# A minibinder against a DUF1659 domain-containing protein

The binder covered a surface made of a largely nonpolar helix, the loop following it, and a neighbouring strand rich in basic side chains. This surface belongs to the target, a DUF1659 domain-containing protein from Eubacteriales. All structures and binding outcomes here were computed, and none was measured.

Target sequence: MSVEAIKYDSDLVLKVQTGTDPGTVEPVVKLRRYTRVKPEATHEAVHAVGEAIAGLQVHPLVEITRQDDLRLEAG

Starting binder, 84 residues: SNNLGDNMTPEESLERLEFLVRFISQGEDDFGERLEELREKVRDLVEKKASLEEVKRVASEFSSKYPIFEDILEKFVLIVERAQ

The two are predicted to dock like this:
Amino acid sequence: MSVEAIKYDSDLVLKVQTGTDPGTVEPVVKLRRYTRVKPEATHEAVHAVGEAIAGLQVHPLVEITRQDDLRLEAG
Amino acid sequence: SNNLGDNMTPEESLERLEFLVRFISQGEDDFGERLEELREKVRDLVEKKASLEEVKRVASEFSSKYPIFEDILEKFVLIVERAQ
Repeated sequence: MSVEAIKYDSDLVLKVQTGTDPGTVEPVVKLRRYTRVKPEATHEAVHAVGEAIAGLQVHPLVEITRQDDLRLEAG
Repeated sequence: SNNLGDNMTPEESLERLEFLVRFISQGEDDFGERLEELREKVRDLVEKKASLEEVKRVASEFSSKYPIFEDILEKFVLIVERAQ
């Protein structure tokens, strides 16, 4: 294979529940985006940071997401 | 399970915040600088054992300036309140 994926940026996104919609009874959620996560960080490390942040704030954690930007390069 | 029920101390809150600072890339955007500022404010409050009233005032002022941190600062106020 002569094409490589180079990760050049990463965001950590926490989805937290801030309430419940009284009309639909669905969770009301908010996204908190933490930019410029080191691209070389492992998924395990990023997840651990997400858990640490969740413990530092009042809202229940719903989900941790990592969003990576990749550049494709031919060799 | 639910980590919102633990009895974290103000010192433990500072430790977690310092961990986050080391992980986020420094100096490339406003978020990194604001996070460093948050860490400095929290460190000062913890080290001088600031009163709950001072902690609430600083938290309110900083949350107004940087809304992205309001949830963290709300939790920190609760942590300090429980420790009093």

In the starting model, binder helix 1 lay along target Ala45, Val49, Ile53 and Leu56, and the loop after it met target Arg36. Binder helix 4 paired acidic side chains with target Lys30 and Arg32 and covered target Gly55 to His59.

## Helix 1 and its flanking contacts

The predicted verdict on Ser13→Val/Ser25→Asp was essentially unchanged binding. Val13 settled against target Leu56, which serine had only grazed, while Asp25 gave up the hydrogen bonds from Ser25 to the backbone of target Arg36. Added nonpolar packing may have offset that loss. The starting design remained the running best.

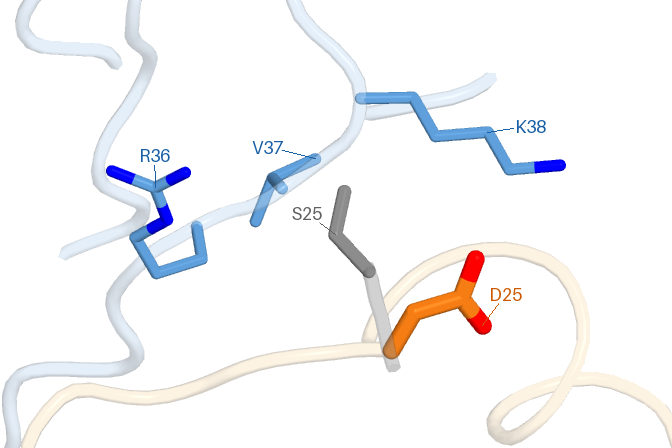
Ser25→Asp, with the old side chain in gray, the new one in orange, and target Arg36, Val37 and Lys38 in blue. In every panel, a dashed line is a polar contact in that particular model; the description keeps to bonds found in a majority of the models.

Met8→His/Arg16→Ile/Phe23→Met/Asp71→Thr was predicted to disfavor complex formation. Arg16 had rested on target Leu56, Phe23 on target Ala41, Ala45 and Val49, and Asp71 had formed salt bridges with target Lys30 and Arg32. The variant could not be placed reliably, so losing that charge pairing was only one possible cause.

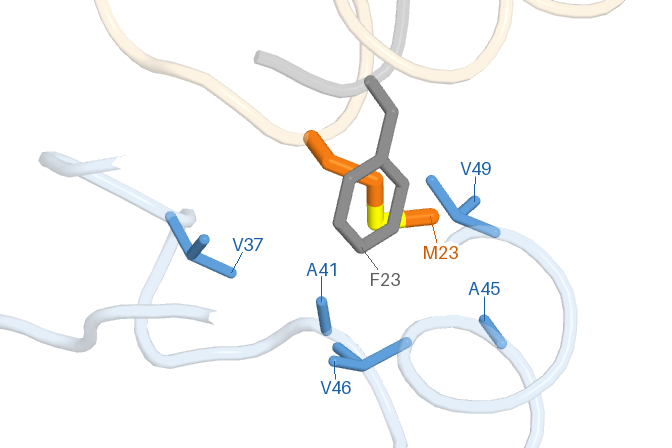
Phe23→Met beside target Ala41, Ala45 and Val49.

The Arg16→Met/Arg22→Glu variant was expected to associate far less readily than the running best. It removed the arginines that had leaned on target Leu56 and brushed target Lys38. No dependable bound structure emerged, and those modest contacts did not explain so large a drop.

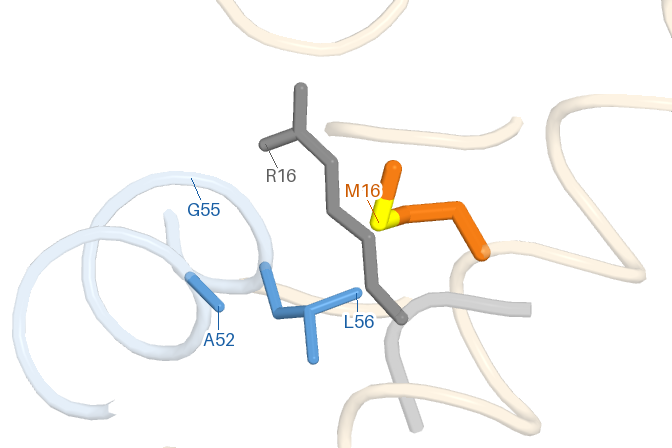
Arg16→Met, laid onto the earlier design's pose, near target Ala52, Gly55 and Leu56.

Applied to this binder, Arg22→Lys/Ile24→Tyr/Arg43→Lys/Ile72→Ala was predicted to be detrimental to binding. Both lysines preserved charge, but Ala72 shortened a side chain that had met target Leu56, and Tyr24 added bulk near target Thr35 to Val37. Lost packing or crowding was plausible, although the variant's placement was uncertain.

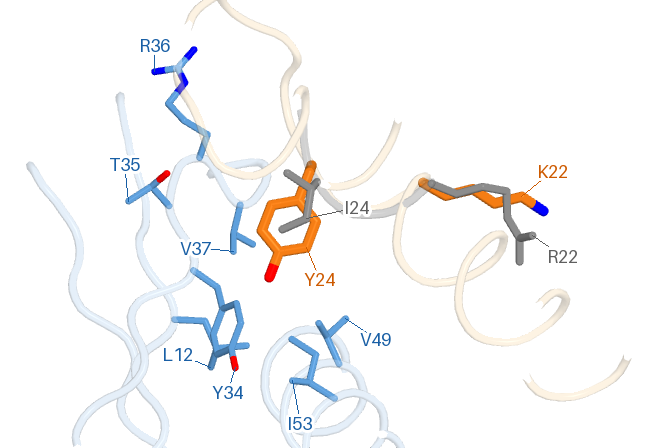
Ile24→Tyr/Arg22→Lys with target Tyr34, Thr35, Arg36 and Val37.

With Arg16→Tyr/Phe23→Gly/Ser25→Pro/Glu70→Thr, modelled binding got far worse. Ser25 had hydrogen-bonded to the backbone of target Arg36, and Glu70 had paired with target Arg32. Proline restricts the backbone and lacks an amide hydrogen, while threonine has no charge. Either could have mattered, but there was no trustworthy pose to check.

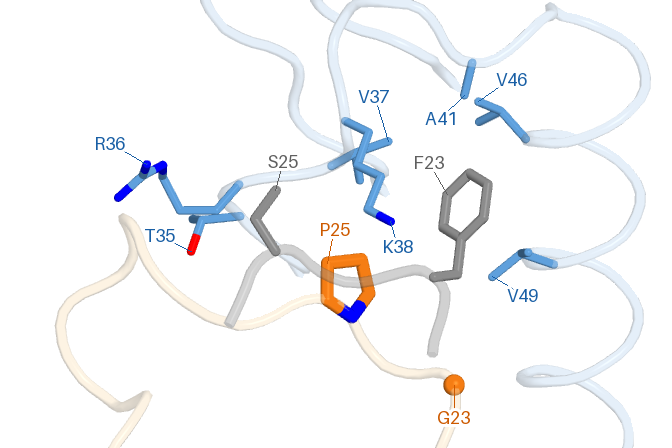
Ser25→Pro/Phe23→Gly, laid onto the earlier design's pose, near target Arg36, Lys38, Ala41 and Val49.

Computationally, the binder carrying Phe23→Gly/Lys75→Glu bound far more favorably than the running best, and replaced it. Gly23 gave up the ring's packing and only grazed target Lys38. Glu75 still met target Val58 but lost lysine's hydrogen bond to the backbone of target Gly55.

The binder also shifted: its Arg16, Phe19 and Leu20 lost contacts with the target helix, while its Ser13 reached target Leu56 and its Leu17 reached target Ala52 and Ile53. Removing the ring may have let helix 1 reseat, although neither mutation was tested alone and Gly23 had also been in the preceding, unfavorable variant.

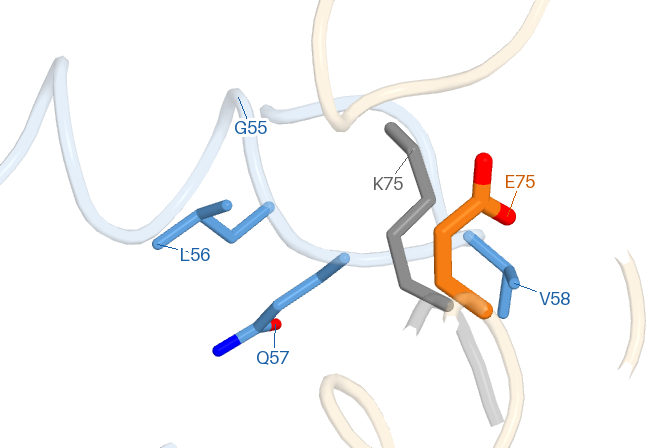
Lys75→Glu beside target Gly55, Leu56, Gln57 and Val58.

## Helix 4 and the nonpolar face

The computed verdict on Ser25→Phe/Glu75→Lys was improved binding, and both mutations were carried forward. In the shifted pose Ser25 had made little contact, whereas Phe25 lay against target Tyr34, Thr35 and Val37, plausibly burying more of the strand. The restored Lys75 regained its hydrogen bond to target Gly55 and its packing along target Leu56 to Val58. Glutamate at this position was therefore not needed to outperform the start.

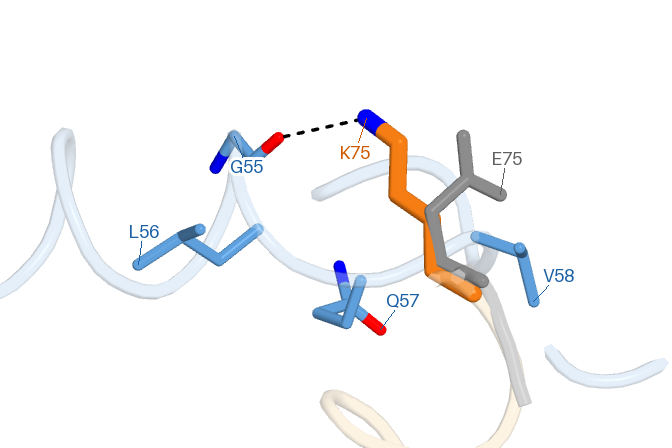
Glu75→Lys beside target Gly55, Leu56, Gln57 and Val58.

Leu17→Lys/Asp71→Glu likely disfavored complex formation, according to the prediction. Glu71 kept the salt bridges to target Lys30 and Arg32. Lys17 still touched target Leu56 but exchanged target Ile53 for Ala52. Placing a charge on this nonpolar patch may have been costly, though the longer acid could also have contributed.

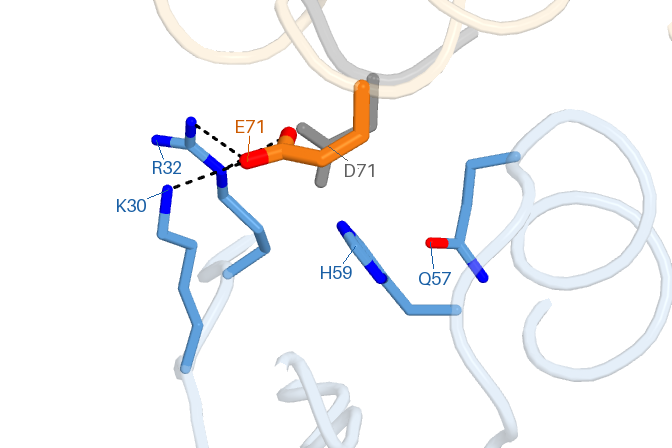
Asp71→Glu with target Lys30, Arg32, Gln57 and His59.

The Leu17→Gly/Asp71→Ile variant was predicted to associate far less readily than the running best. Its bound arrangement was unresolved. Glycine removed the side chain that had covered target Ile53 and Leu56 and may have loosened helix 1, while isoleucine offered no countercharge to target Lys30 and Arg32.

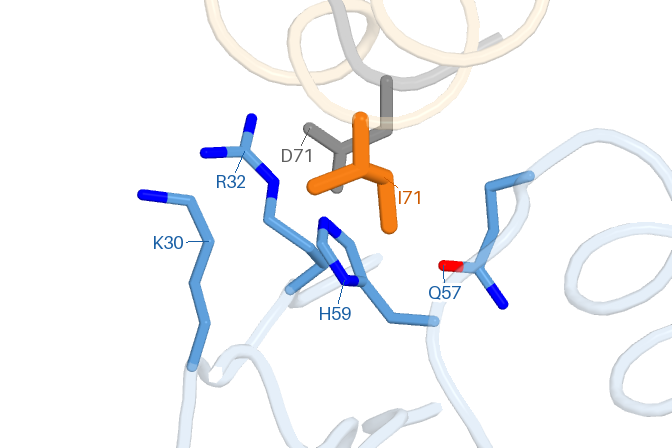
Asp71→Ile with target Lys30, Arg32, Gln57 and His59.

In this binder, Leu14→Lys/Phe31→Asn/Asp71→Phe/Leu78→Pro was predicted to be highly detrimental. Polar residues replaced Leu14, which had met target Leu56, and Phe31, which had met target Tyr34 and Ile53. The binder also lost its acid at position 71, and proline may have distorted helix 4. No reliable pose was available to help separate these effects.

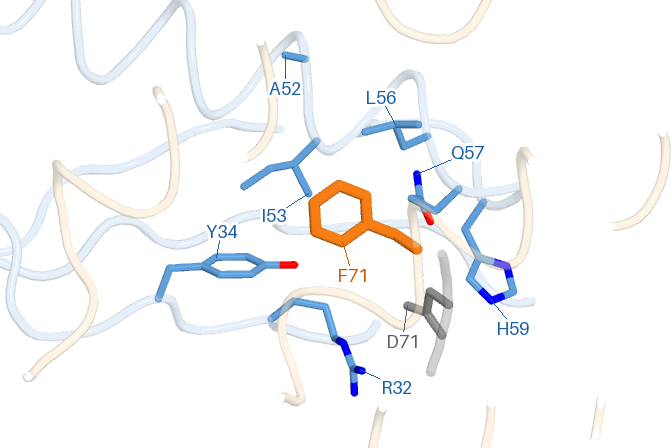
Asp71→Phe, laid onto the earlier design's pose, near target Arg32, Tyr34, Gln57 and His59.

## The end of helix 1

When it came to Ser13→Lys/Ile24→Val/Glu28→Asp/Leu78→Ile, predicted binding got better, and this variant became the running best. Val24 kept the backbone hydrogen bond with target Lys38 and nestled against target Ala45, Val46 and Val49, where Ile24 had met target Ala41. Asp28 formed a salt bridge with target Arg36, whereas Glu28 had by then lacked a steady partner.

Binder Lys13 and Ile78 made much the same contacts as their predecessors, while binder Gly23 and Gln26 gained hydrogen bonds to target Lys38 and Arg36, respectively. The shorter side chains may have let the loop fit more closely, but no mutation was isolated.

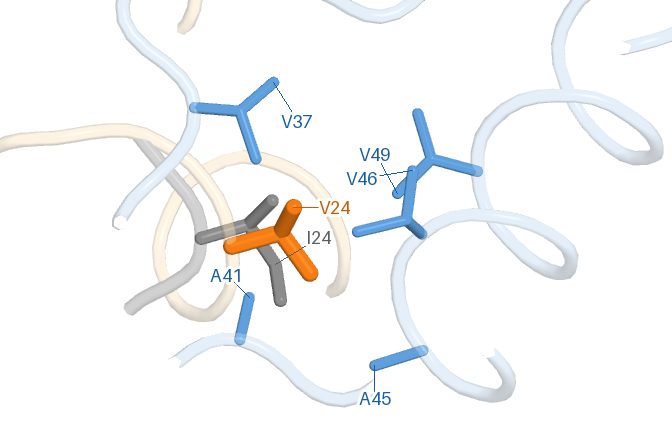
Ile24→Val among target Val37, Ala41, Ala45, Val46 and Val49.

Computationally, the binder carrying Gly23→Phe/Val24→Leu bound unfavorably compared with the running best. Both positions kept their backbone hydrogen bonds to target Lys38, but the ring gained no packing. Leu24 lacked valine's contact with target Val46, and binder Gln26 lost target Pro39. The added bulk seemed to fit this corner less well.

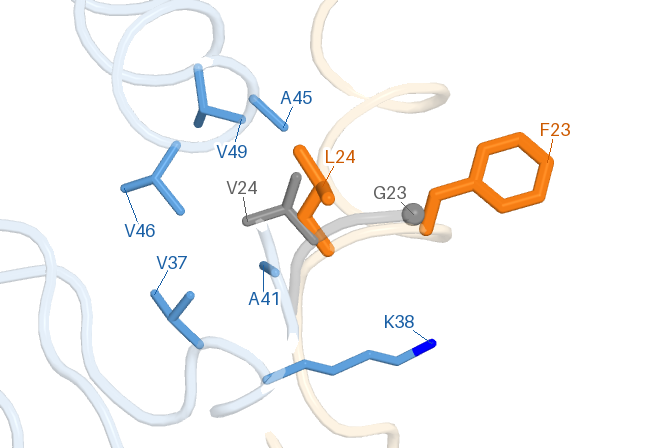
Val24→Leu/Gly23→Phe near target Lys38, Ala45, Val46 and Val49.

The modelled verdict on Val24→Leu/Glu70→Arg was roughly unchanged binding, so neither mutation was kept. Leu24 retained target Ala45 but lost target Val46 and Val49, and Arg70 replaced a salt bridge with a like charge near target Arg32. The contacts did not explain why this was tolerated. The result hinted that Phe23 had been the greater liability in the preceding variant.

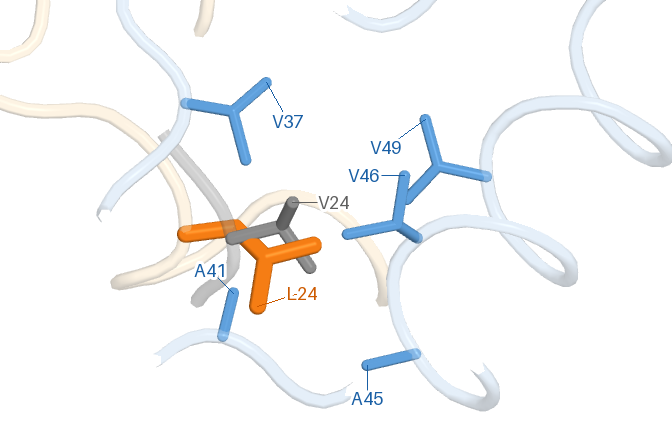
Val24→Leu among target Val37, Ala45, Val46 and Val49.

## The loop over target Arg36 and the interface rim

Pro10→Leu/Asp28→Pro/Ile72→Val/Glu74→Asp was expected to strongly disfavor complex formation. Pro28 lost the salt bridge to target Arg36, Val72 no longer reached target Gln57, and Asp74 only skimmed target Val58. Backbone hydrogen bonds from binder Gly23 to target Lys38 and from binder Asp71 to target Val58 also disappeared, suggesting that both the loop and helix 4 had loosened their hold.

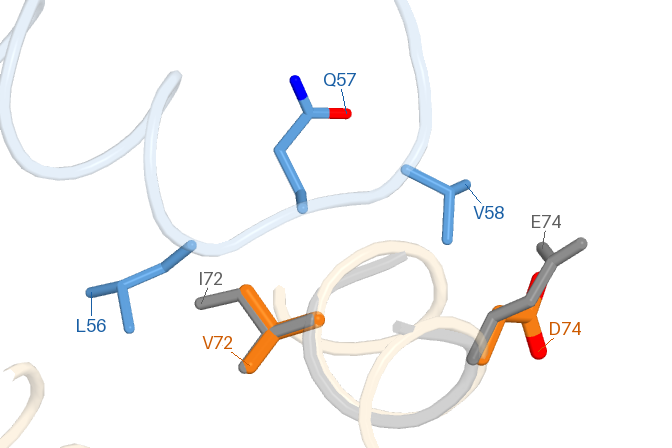
Ile72→Val/Glu74→Asp beside target Leu56, Gln57 and Val58.

The Asn3→Pro/Pro10→Phe/Gln26→Glu/Asp29→Ser variant was predicted to associate about as readily as the running best, which was retained. Glu26 kept the backbone pairing with target Arg36 but lost glutamine's other hydrogen bonds and sat near the like charge of target Glu40. Ser29 still touched target Arg36, and new packing of Phe10 against target Leu56 may have compensated for the losses.

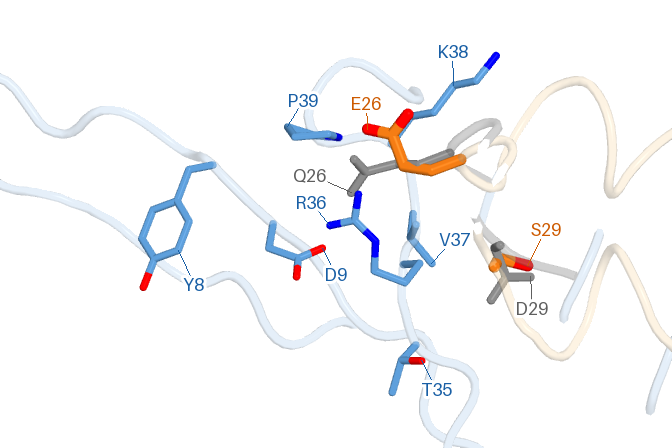
Gln26→Glu/Asp29→Ser with target Asp9, Arg36, Val37 and Lys38.

Applied to the running best, Phe25→Trp/Gln26→Tyr/Asp28→Glu/Ile72→Leu was predicted to be highly detrimental to binding. Trp25 reached target Val49 and the backbone of target Thr35, and Tyr26 hydrogen-bonded to target Glu40. However, glutamine's bonds to target Asp9, Arg36 and Val37 were gone, Glu28 made no salt bridge, and Leu72 lost target Gln57. The larger side chains may have pushed the loop out of register with the strand.

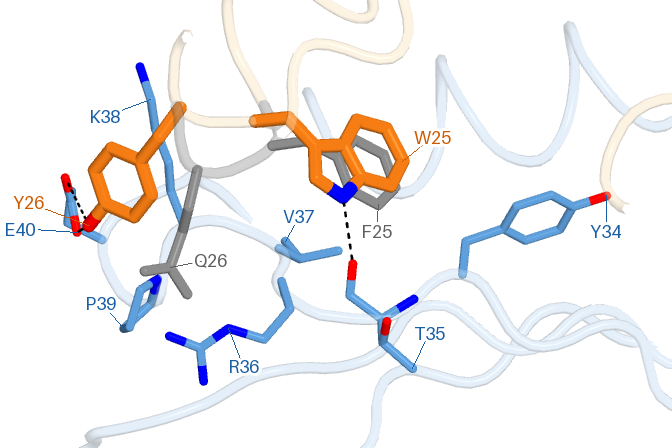
Phe25→Trp/Gln26→Tyr along target Tyr34 to Glu40.

## The whole interface

The overall best design carried Ser13→Lys/Phe23→Gly/Ile24→Val/Ser25→Phe/Glu28→Asp/Leu78→Ile. It was predicted to bind far better than the start, and its interface was modelled with confidence.

Final sequence: SNNLGDNMTPEEKLERLEFLVRGVFQGDDDFGERLEELREKVRDLVEKKASLEEVKRVASEFSSKYPIFEDILEKFVIIVERAQ

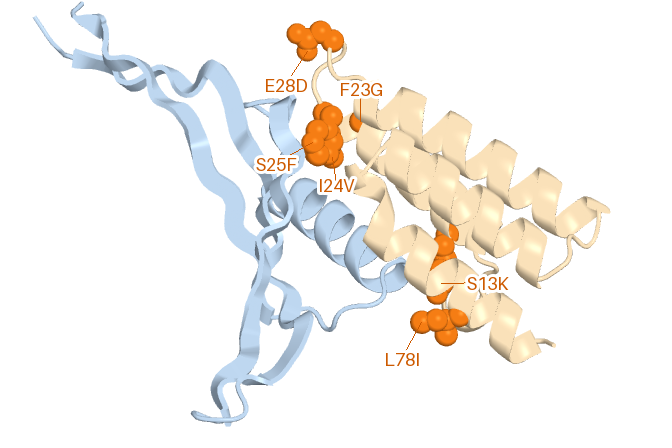
The final complex, with the target in pale blue, the binder in pale orange, and side chains that differ from the start as orange spheres.

The predictions favored nonpolar cover for the target helix, with binder Leu14, Leu17, Phe31 and Ile72 around target Ile53 and Leu56. At the end of helix 1 they favored a compact Gly23 and Val24, whose backbones bonded to target Lys38. In the binder loop they favored Phe25 against the strand, Gln26 pairing with the backbone of target Arg36, and the short acid Asp28 meeting that arginine's charge. On helix 4, they favored Asp71 facing target Arg32, with binder Glu74 and Lys75 lying against target Val58.

Binder positions 13 and 70 appeared more tolerant. Because mutations always came in groups, the cautions remain inferences: the predictions argued against replacing binder Asp71, putting charge or glycine in place of the binder's contacting leucines, crowding positions 23 to 26 with larger rings, and introducing proline into the contact loop or helix 4.